The target was a CENP-V/GFA domain-containing protein from Sphingomonadales.

Target sequence: MGLVIAAGETREGGCHCGAVRFSFTVPEGAIIRRCNCTICAMKGVVMLDVPMASLKITRGEDALTLYTFGSGQAKHRFCSRCGIHTFHQLRSEPDHYGVNLACVDGVSIYELAQVPVFNGQRHPGDGNAYEYTGVLRFAPIKP

Starting nanobody binder, numbered sequentially along the chain: QVQLQESGGGLVQPGGSLRLSCAASGTISSDSPMGWYRQAPGKERELVASILARDLTLYAESVEGRFTISRDNVKNTLYLQMNSLKPEDTAMYYCRDQRHRSWGQGTQVTVSS

Backbone model:
Amino acid sequence: MGLVIAAGETREGGCHCGAVRFSFTVPEGAIIRRCNCTICAMKGVVMLDVPMASLKITRGEDALTLYTFGSGQAKHRFCSRCGIHTFHQLRSEPDHYGVNLACVDGVSIYELAQVPVFNGQRHPGDGNAYEYTGVLRFAPIKP
Amino acid sequence: QVQLQESGGGLVQPGGSLRLSCAASGTISSDSPMGWYRQAPGKERELVASILARDLTLYAESVEGRFTISRDNVKNTLYLQMNSLKPEDTAMYYCRDQRHRSWGQGTQVTVSS
Repeated sequence: MGLVIAAGETREGGCHCGAVRFSFTVPEGAIIRRCNCTICAMKGVVMLDVPMASLKITRGEDALTLYTFGSGQAKHRFCSRCGIHTFHQLRSEPDHYGVNLACVDGVSIYELAQVPVFNGQRHPGDGNAYEYTGVLRFAPIKP
Repeated sequence: QVQLQESGGGLVQPGGSLRLSCAASGTISSDSPMGWYRQAPGKERELVASILARDLTLYAESVEGRFTISRDNVKNTLYLQMNSLKPEDTAMYYCRDQRHRSWGQGTQVTVSS
């Protein structure tokens, strides 16, 4: 069984406590991936890439805390009340967000059969190739 | 700016084979992630196969074992070998440069008896 996210659909999501809500439009050929860089690995996030223009904060913009480091290009947003990471501005594509897919209503990331892993440890912004390093596969047990 | 042009589609009987080609008009890195997608009438465009790195490929469950994605970096061309075709494989097939999010215009594959 695979996760179904239909292109063109408006989806809604938010943090765990409900203080932050947002909506976005699913792009054609939406990219779902993990990244092996330290911040993404520590967040434990499976990201859905969306155009920044399609994402609207519908509740709790004042409850979002911004985290940046290094060059400051990647802008990570999390709920100040419950600590859940919601979305971050991508470093490699600054006109896109990486949305925490687990925050999207009706989504279980454990329905993803395959999750590509982007090589953020050797990030293109540091002069390296744009590349993937592997694929995580879910092997469900029998019902 | 990369332009993509698919070819090789056509009408084929169930159980037949086709090989799709996607010629790129610009420079594409040999490690750039590329993919084949398809869209049947009234359905969403879905990923069929990706080549994410030289030796890293992934396939939709519905085509695994039947389709093979490959790349010729000298010719700057992406291929999809489609074997054991089924009516459910009928769709417009699109090539994509996933890094730049660029699409080709598509090539029609029709599988009917």

All structures and outcomes below were computed by prediction, not measured in an assay.

## Variant 1: L52P/Y59H

L52P/Y59H, within CDR2 of the binder, was predicted to strongly disfavor binding relative to the starting design. Binder L52 had rested against target P116 and Y132, and the backbone of binder Y59 had hydrogen-bonded to target Q114. The variant could not be placed reliably on the target. Proline may have distorted CDR2, but the effects of the two edits were not separated. The starting sequence remained the working design.

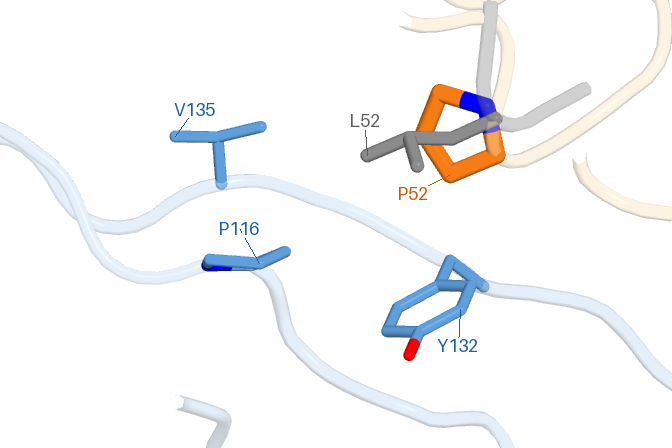
Binder edit L52P is shown with target P116, Y132 and V135, with the old side chain gray, the new one orange and target residues blue. These views use one predicted model apiece and draw its polar contacts as dashes; a bond that most other predictions lack is treated as absent in the text.

## Variant 2: D31N/L58M

The D31N/L58M form was predicted to grip the target more tightly and became the working design. In CDR1, binder D31 had placed a negative charge near target E131, whereas neutral N31 only grazed target Y130 and E131. In CDR2, M58 kept the leucine's contact with target Q114 and also reached P116 and V135, while binder L52 lost contact with P116. Relief of repulsion and wider packing by the flexible methionine were both plausible contributors, although neither was isolated.

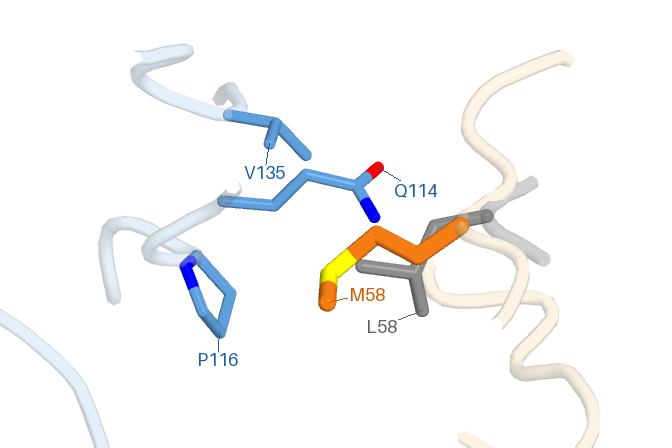
Binder edit L58M is shown with target Q114, P116 and V135.

## Variant 3: L56K/R96T

With L56K/R96T, the binder was expected to bind far less tightly than the working design. L56 in CDR2 had covered target Y132, G134 and V135, and R96 in CDR3 had lain against target G29 and hydrogen-bonded to its backbone. No dependable binding arrangement emerged. A charge on a largely nonpolar patch, a threonine too short to reach the target backbone, or both could have been responsible.

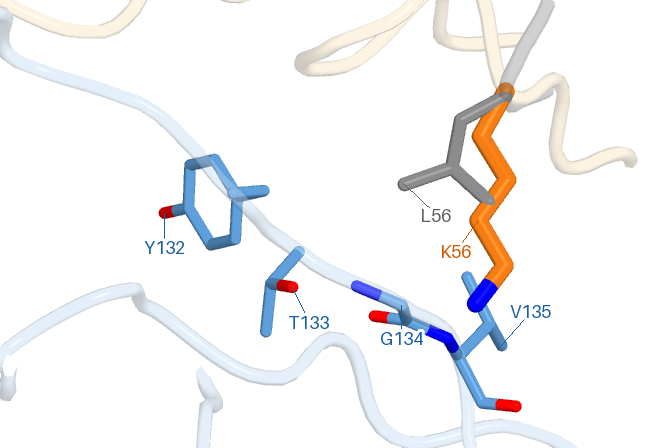
Binder edit L56K is overlaid on the earlier design's pose, beside target Y132, T133, G134 and V135.

## Variant 4: P33R

P33R, in CDR1, was classed as strongly affinity-reducing in the prediction. Binder P33 had sat against the aromatic target residues Y130 and Y132, and with arginine the binder's position became uncertain. This site probably could not accommodate a long, charged side chain in place of a compact, nonpolar one.

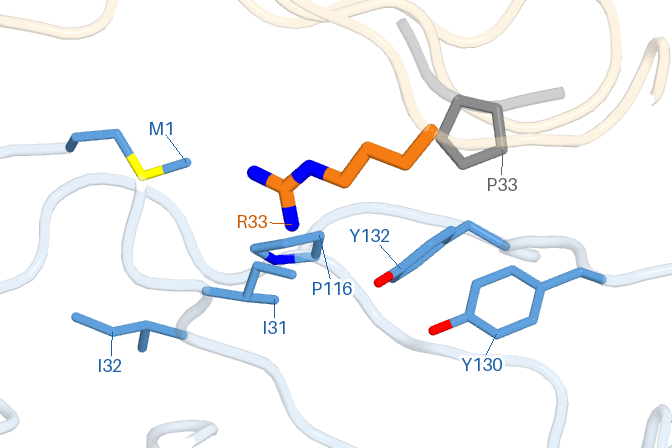
Binder edit P33R is shown with target M1, I31, I32, P116, Y130 and Y132.

## Variant 5: A53K/L56I

For A53K/L56I, both in CDR2, predicted binding moved downward from the working design. Binder A53 had been marginally in touch with target Y132, and K53 only brushed E131 and Y132. Binder I56 skimmed target T133, G134 and V135 without the leucine's closer packing. Elsewhere, binder N31 gained a hydrogen bond to target E131 and binder L52 regained target P116. Looser packing at position 56 may have outweighed these gains, although a cost from the lysine could not be excluded.

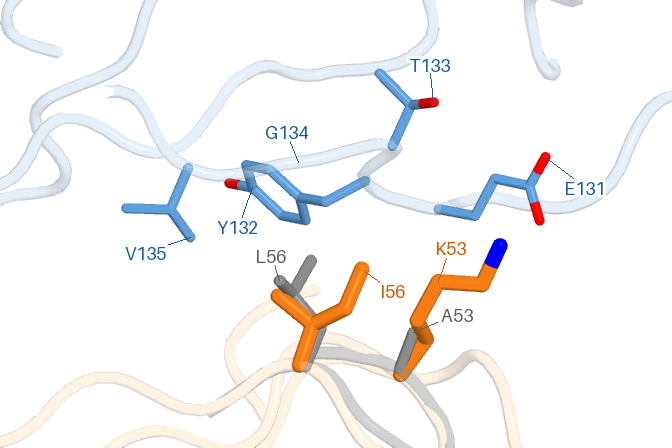
Binder edits A53K/L56I are shown with target E131, Y132, T133, G134 and V135.

## Variant 6: L52V/R101Y

Modelled binding by the L52V/R101Y variant trailed far behind that of the working design. Binder L52 had contacted target Y132. R101 in CDR3 had formed salt bridges with target D49 and E93 and leaned on E93 and H96, despite the nearby positive charge of target R33. The variant gave no trustworthy complex. Tyrosine could not supply those salt bridges, but its effect was confounded with that of L52V.

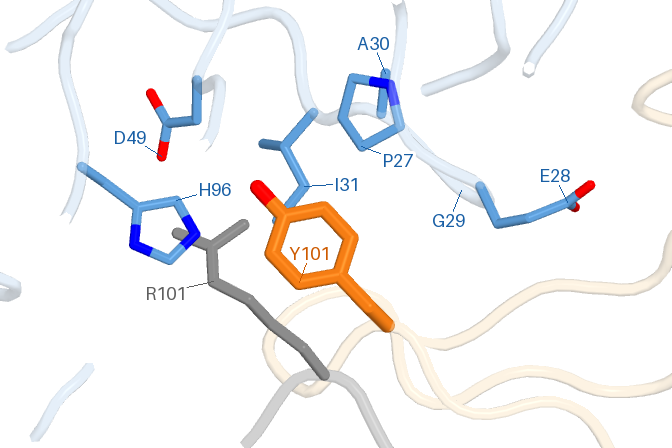
Binder edit R101Y is shown with target P27 through I31, D49 and H96.

## Variant 7: R99N

R99N, within CDR3, strongly disfavored binding in the prediction. Both the arginine and the asparagine lay against target Y130. The only other difference was that binder R101 no longer sat near the like charge of target R33, which would ordinarily help. The contacts therefore did not explain the decline.

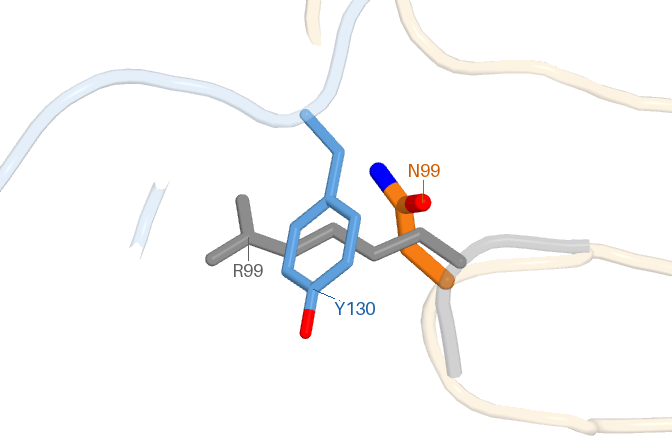
Binder edit R99N is shown with target Y130.

## Variant 8: P33T/R96K

The P33T/R96K form was predicted to hold the target far less tightly than the working design. Binder P33 had contacted target Y130 and Y132, and binder R96 had hydrogen-bonded to the backbone of target G29. The new complex was too uncertain for contacts to be assigned. Threonine added a polar hydroxyl, while lysine kept the charge but not the reach or hydrogen-bonding geometry of arginine. Either could have mattered.

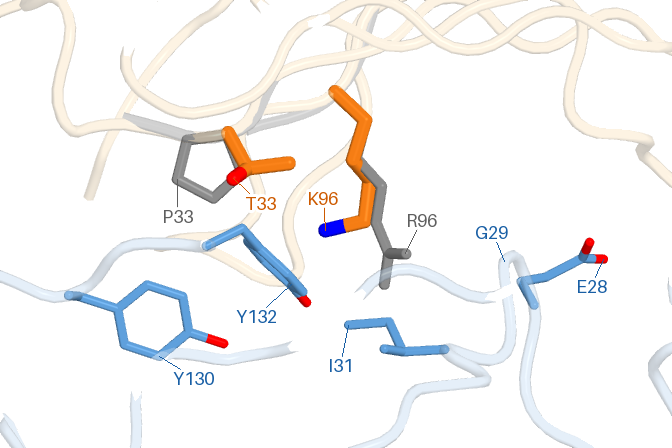
Binder edits P33T/R96K are overlaid on the earlier design's pose, beside target E28, G29, I31, Y130 and Y132.

## Variant 9: L52I

With L52I, the binder was expected to bind much more weakly. Isoleucine retained the leucine's contact with target Y132, but binder L56 lost its own contact with that tyrosine. Binder Q98 gained packing against target I31 and a hydrogen bond to Y132. Because the two isomers are similar in size and hydrophobicity, the result suggested that branching next to the backbone disturbed the fit of CDR2.

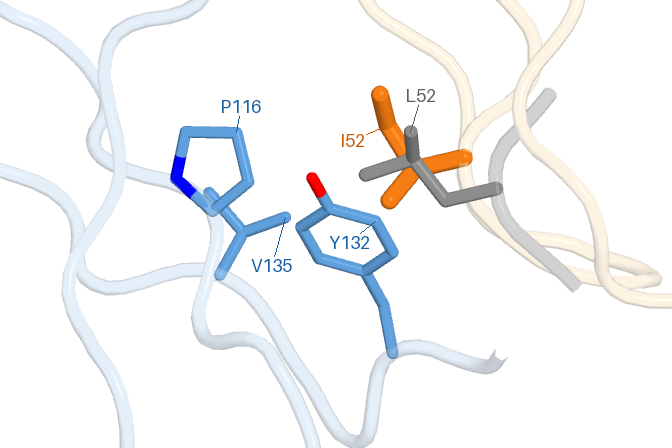
Binder edit L52I is shown with target P116, Y132 and V135.

## Variant 10: P33V

P33V was computed to be affinity-enhancing and joined D31N/L58M in the working design. Like proline, valine nestled against target Y130 and Y132, and the gains appeared elsewhere. Binder L52 formed a backbone-to-backbone hydrogen bond with target Y132, binder A53 settled against target E131, and binder framework residue E44 hydrogen-bonded to the backbone of target A7. Valine may have preserved compact, nonpolar packing while releasing the backbone constraint of proline.

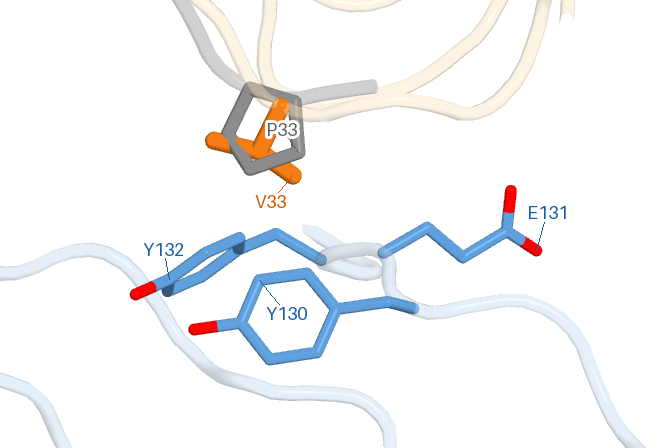
Binder edit P33V is shown with target Y130, E131 and Y132.

## Variant 11: A53L

For A53L, predicted binding moved sharply downward from the new working design. Binder A53 had contacted target E131, whereas leucine lay against Y132. Binder L52 lost its backbone hydrogen bond to that tyrosine, and binder L56 lost its packing there. The bond from binder E44 to target A7 also disappeared, although binder Y37 gained contact with target G29. The bulkier side chain probably displaced CDR2 from its close fit.

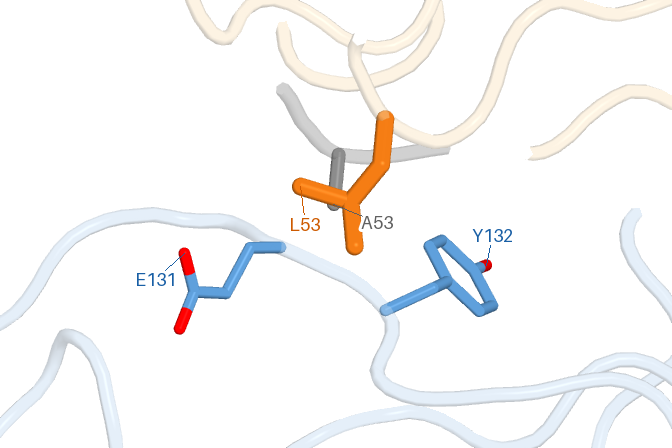
Binder edit A53L is shown with target E131 and Y132.

## Variant 12: A53S

Predicted binding by the A53S variant resembled that of the working design, and the edit was not carried forward. Serine met target E131 just as alanine had. Together with A53L, this suggested that small size mattered more than polarity at binder position 53.

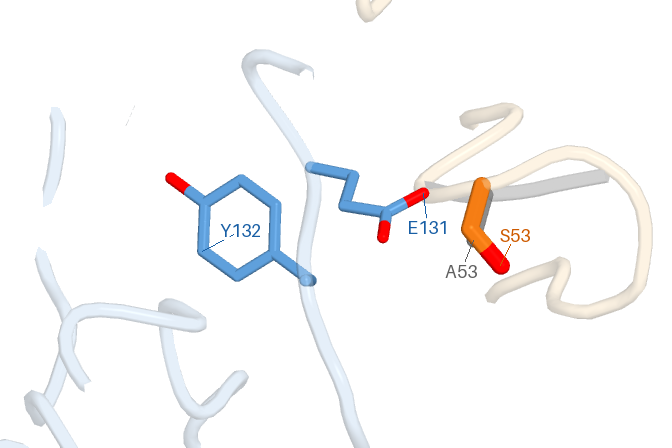
Binder edit A53S is shown with target E131 and Y132.

## Variant 13: N31R/Q98M

N31R/Q98M, within CDR1 and CDR3, was predicted to disfavor binding heavily. In the working design, binder N31 rested on target A129, while binder Q98 fitted against target I31, Y130 and Y132 and hydrogen-bonded to both tyrosines. In the variant, binder R31 made only glancing contact with target A129 and Y130, as did binder M98 with target I31. Binder R101 also lost a hydrogen bond to target H96. Methionine's inability to replace the glutamine's hydrogen bonds was a likely cost, but neither edit was tested alone.

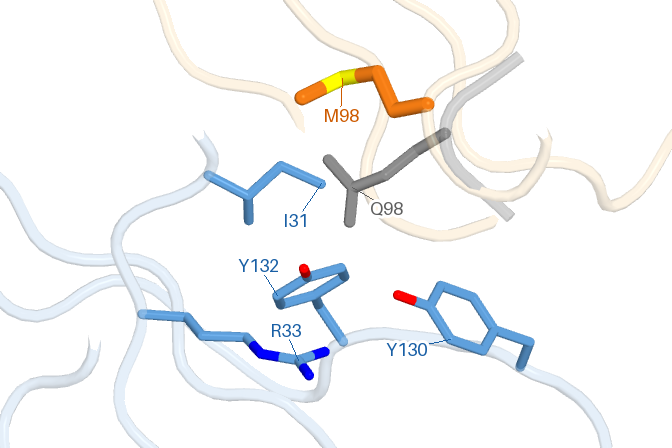
Binder edit Q98M is shown with target I31, R33, Y130 and Y132.

## Variant 14: L56A

The L56A form was modelled as gripping the target far less tightly. Binder L56 had spanned target Y132, T133 and G134, where a loop leads into a strand, and alanine maintained no consistent contact. The leucine's nonpolar bulk appeared necessary to reach this surface, in keeping with the paired variants containing L56K and L56I.

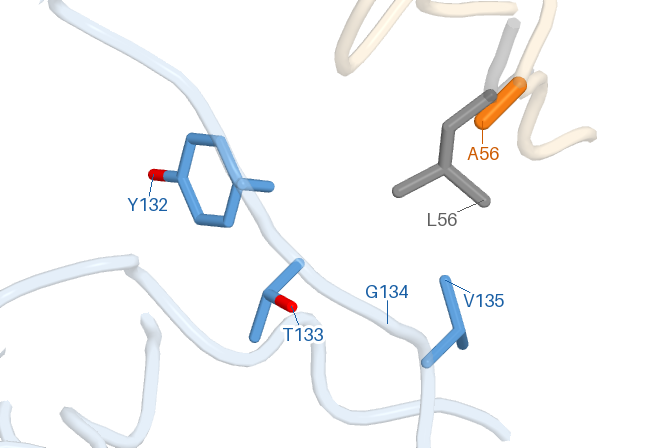
Binder edit L56A is shown with target Y132, T133, G134 and V135.

## Variant 15: L52V

With L52V alone, the binder was expected to bind far less tightly. Binder L52 had engaged target Y132 through both packing and a backbone hydrogen bond, and the valine variant had no well-defined placement. As with isoleucine, branching next to the backbone may have been unsuitable. L52V might thus have sufficed for the decline of L52V/R101Y, leaving the effect of R101Y unresolved.

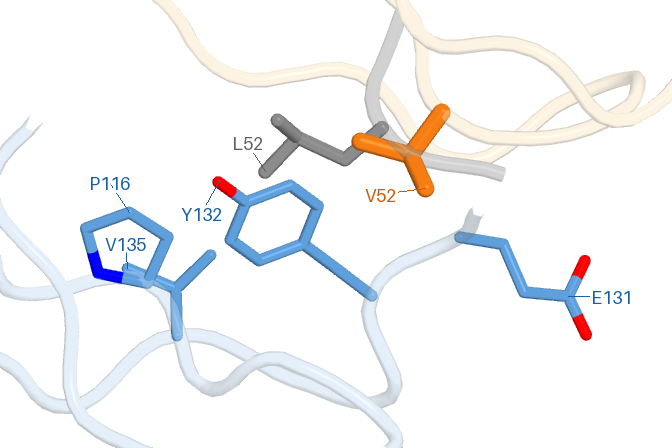
Binder edit L52V is overlaid on the earlier design's pose, beside target P116, E131, Y132 and V135.

## Variant 16: Y59F

Y59F was classed as affinity-neutral in the prediction and was not retained. Both residues hydrogen-bonded to target Q114 through the binder's backbone, which probably explained why removing the side-chain hydroxyl made little difference.

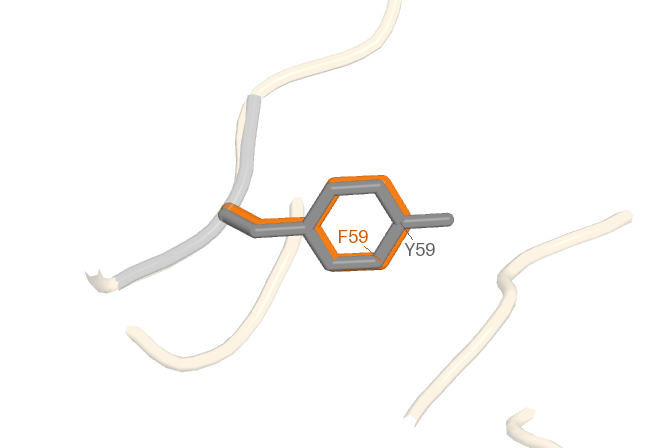
Binder edit Y59F is shown with no target residue near enough to be drawn.

## Final design and target preferences

The best design overall carried D31N/P33V/L58M. Its interface was modelled with confidence, and it was predicted to bind far better than the starting nanobody.

Final sequence: QVQLQESGGGLVQPGGSLRLSCAASGTISSNSVMGWYRQAPGKERELVASILARDLTMYAESVEGRFTISRDNVKNTLYLQMNSLKPEDTAMYYCRDQRHRSWGQGTQVTVSS

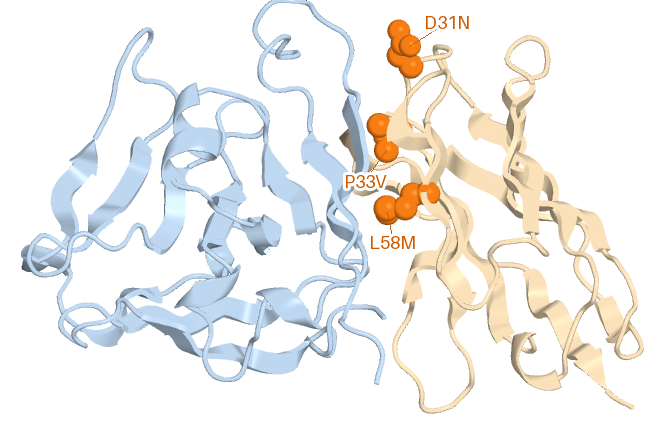
The whole final complex is shown with the target pale blue, the binder pale orange and the side chains changed by D31N/P33V/L58M as orange spheres.

The predictions favored a close fit around target Y130 to G134. On the binder, this meant compact, nonpolar valine at position 33, leucine at 52 and 56, small alanine or serine at 53, and arginine at 99. Neutral N31 and flexible M58 were favored as a pair, with the methionine covering target Q114, P116 and V135. Binder position 59 bonded through its backbone and accepted tyrosine or phenylalanine.

Other binder residues carried modelled contacts but were never edited alone. Q98 hydrogen-bonded to target Y130 and Y132, R96 reached the backbone of target G29, and R101 formed salt bridges with target D49 and E93. In the unedited framework, E44 met target A6 and A7, R45 paired with target E28, and W103 lay against target E28 and G29.

The predictions favored avoiding arginine at binder position 33, isoleucine or valine at 52, bulk at 53, and shortening to alanine at 56 or asparagine at 99. With less certainty, because the evidence came from paired edits, they also argued against proline at 52, charge at 31 or 56, and replacement of R96, Q98 or R101.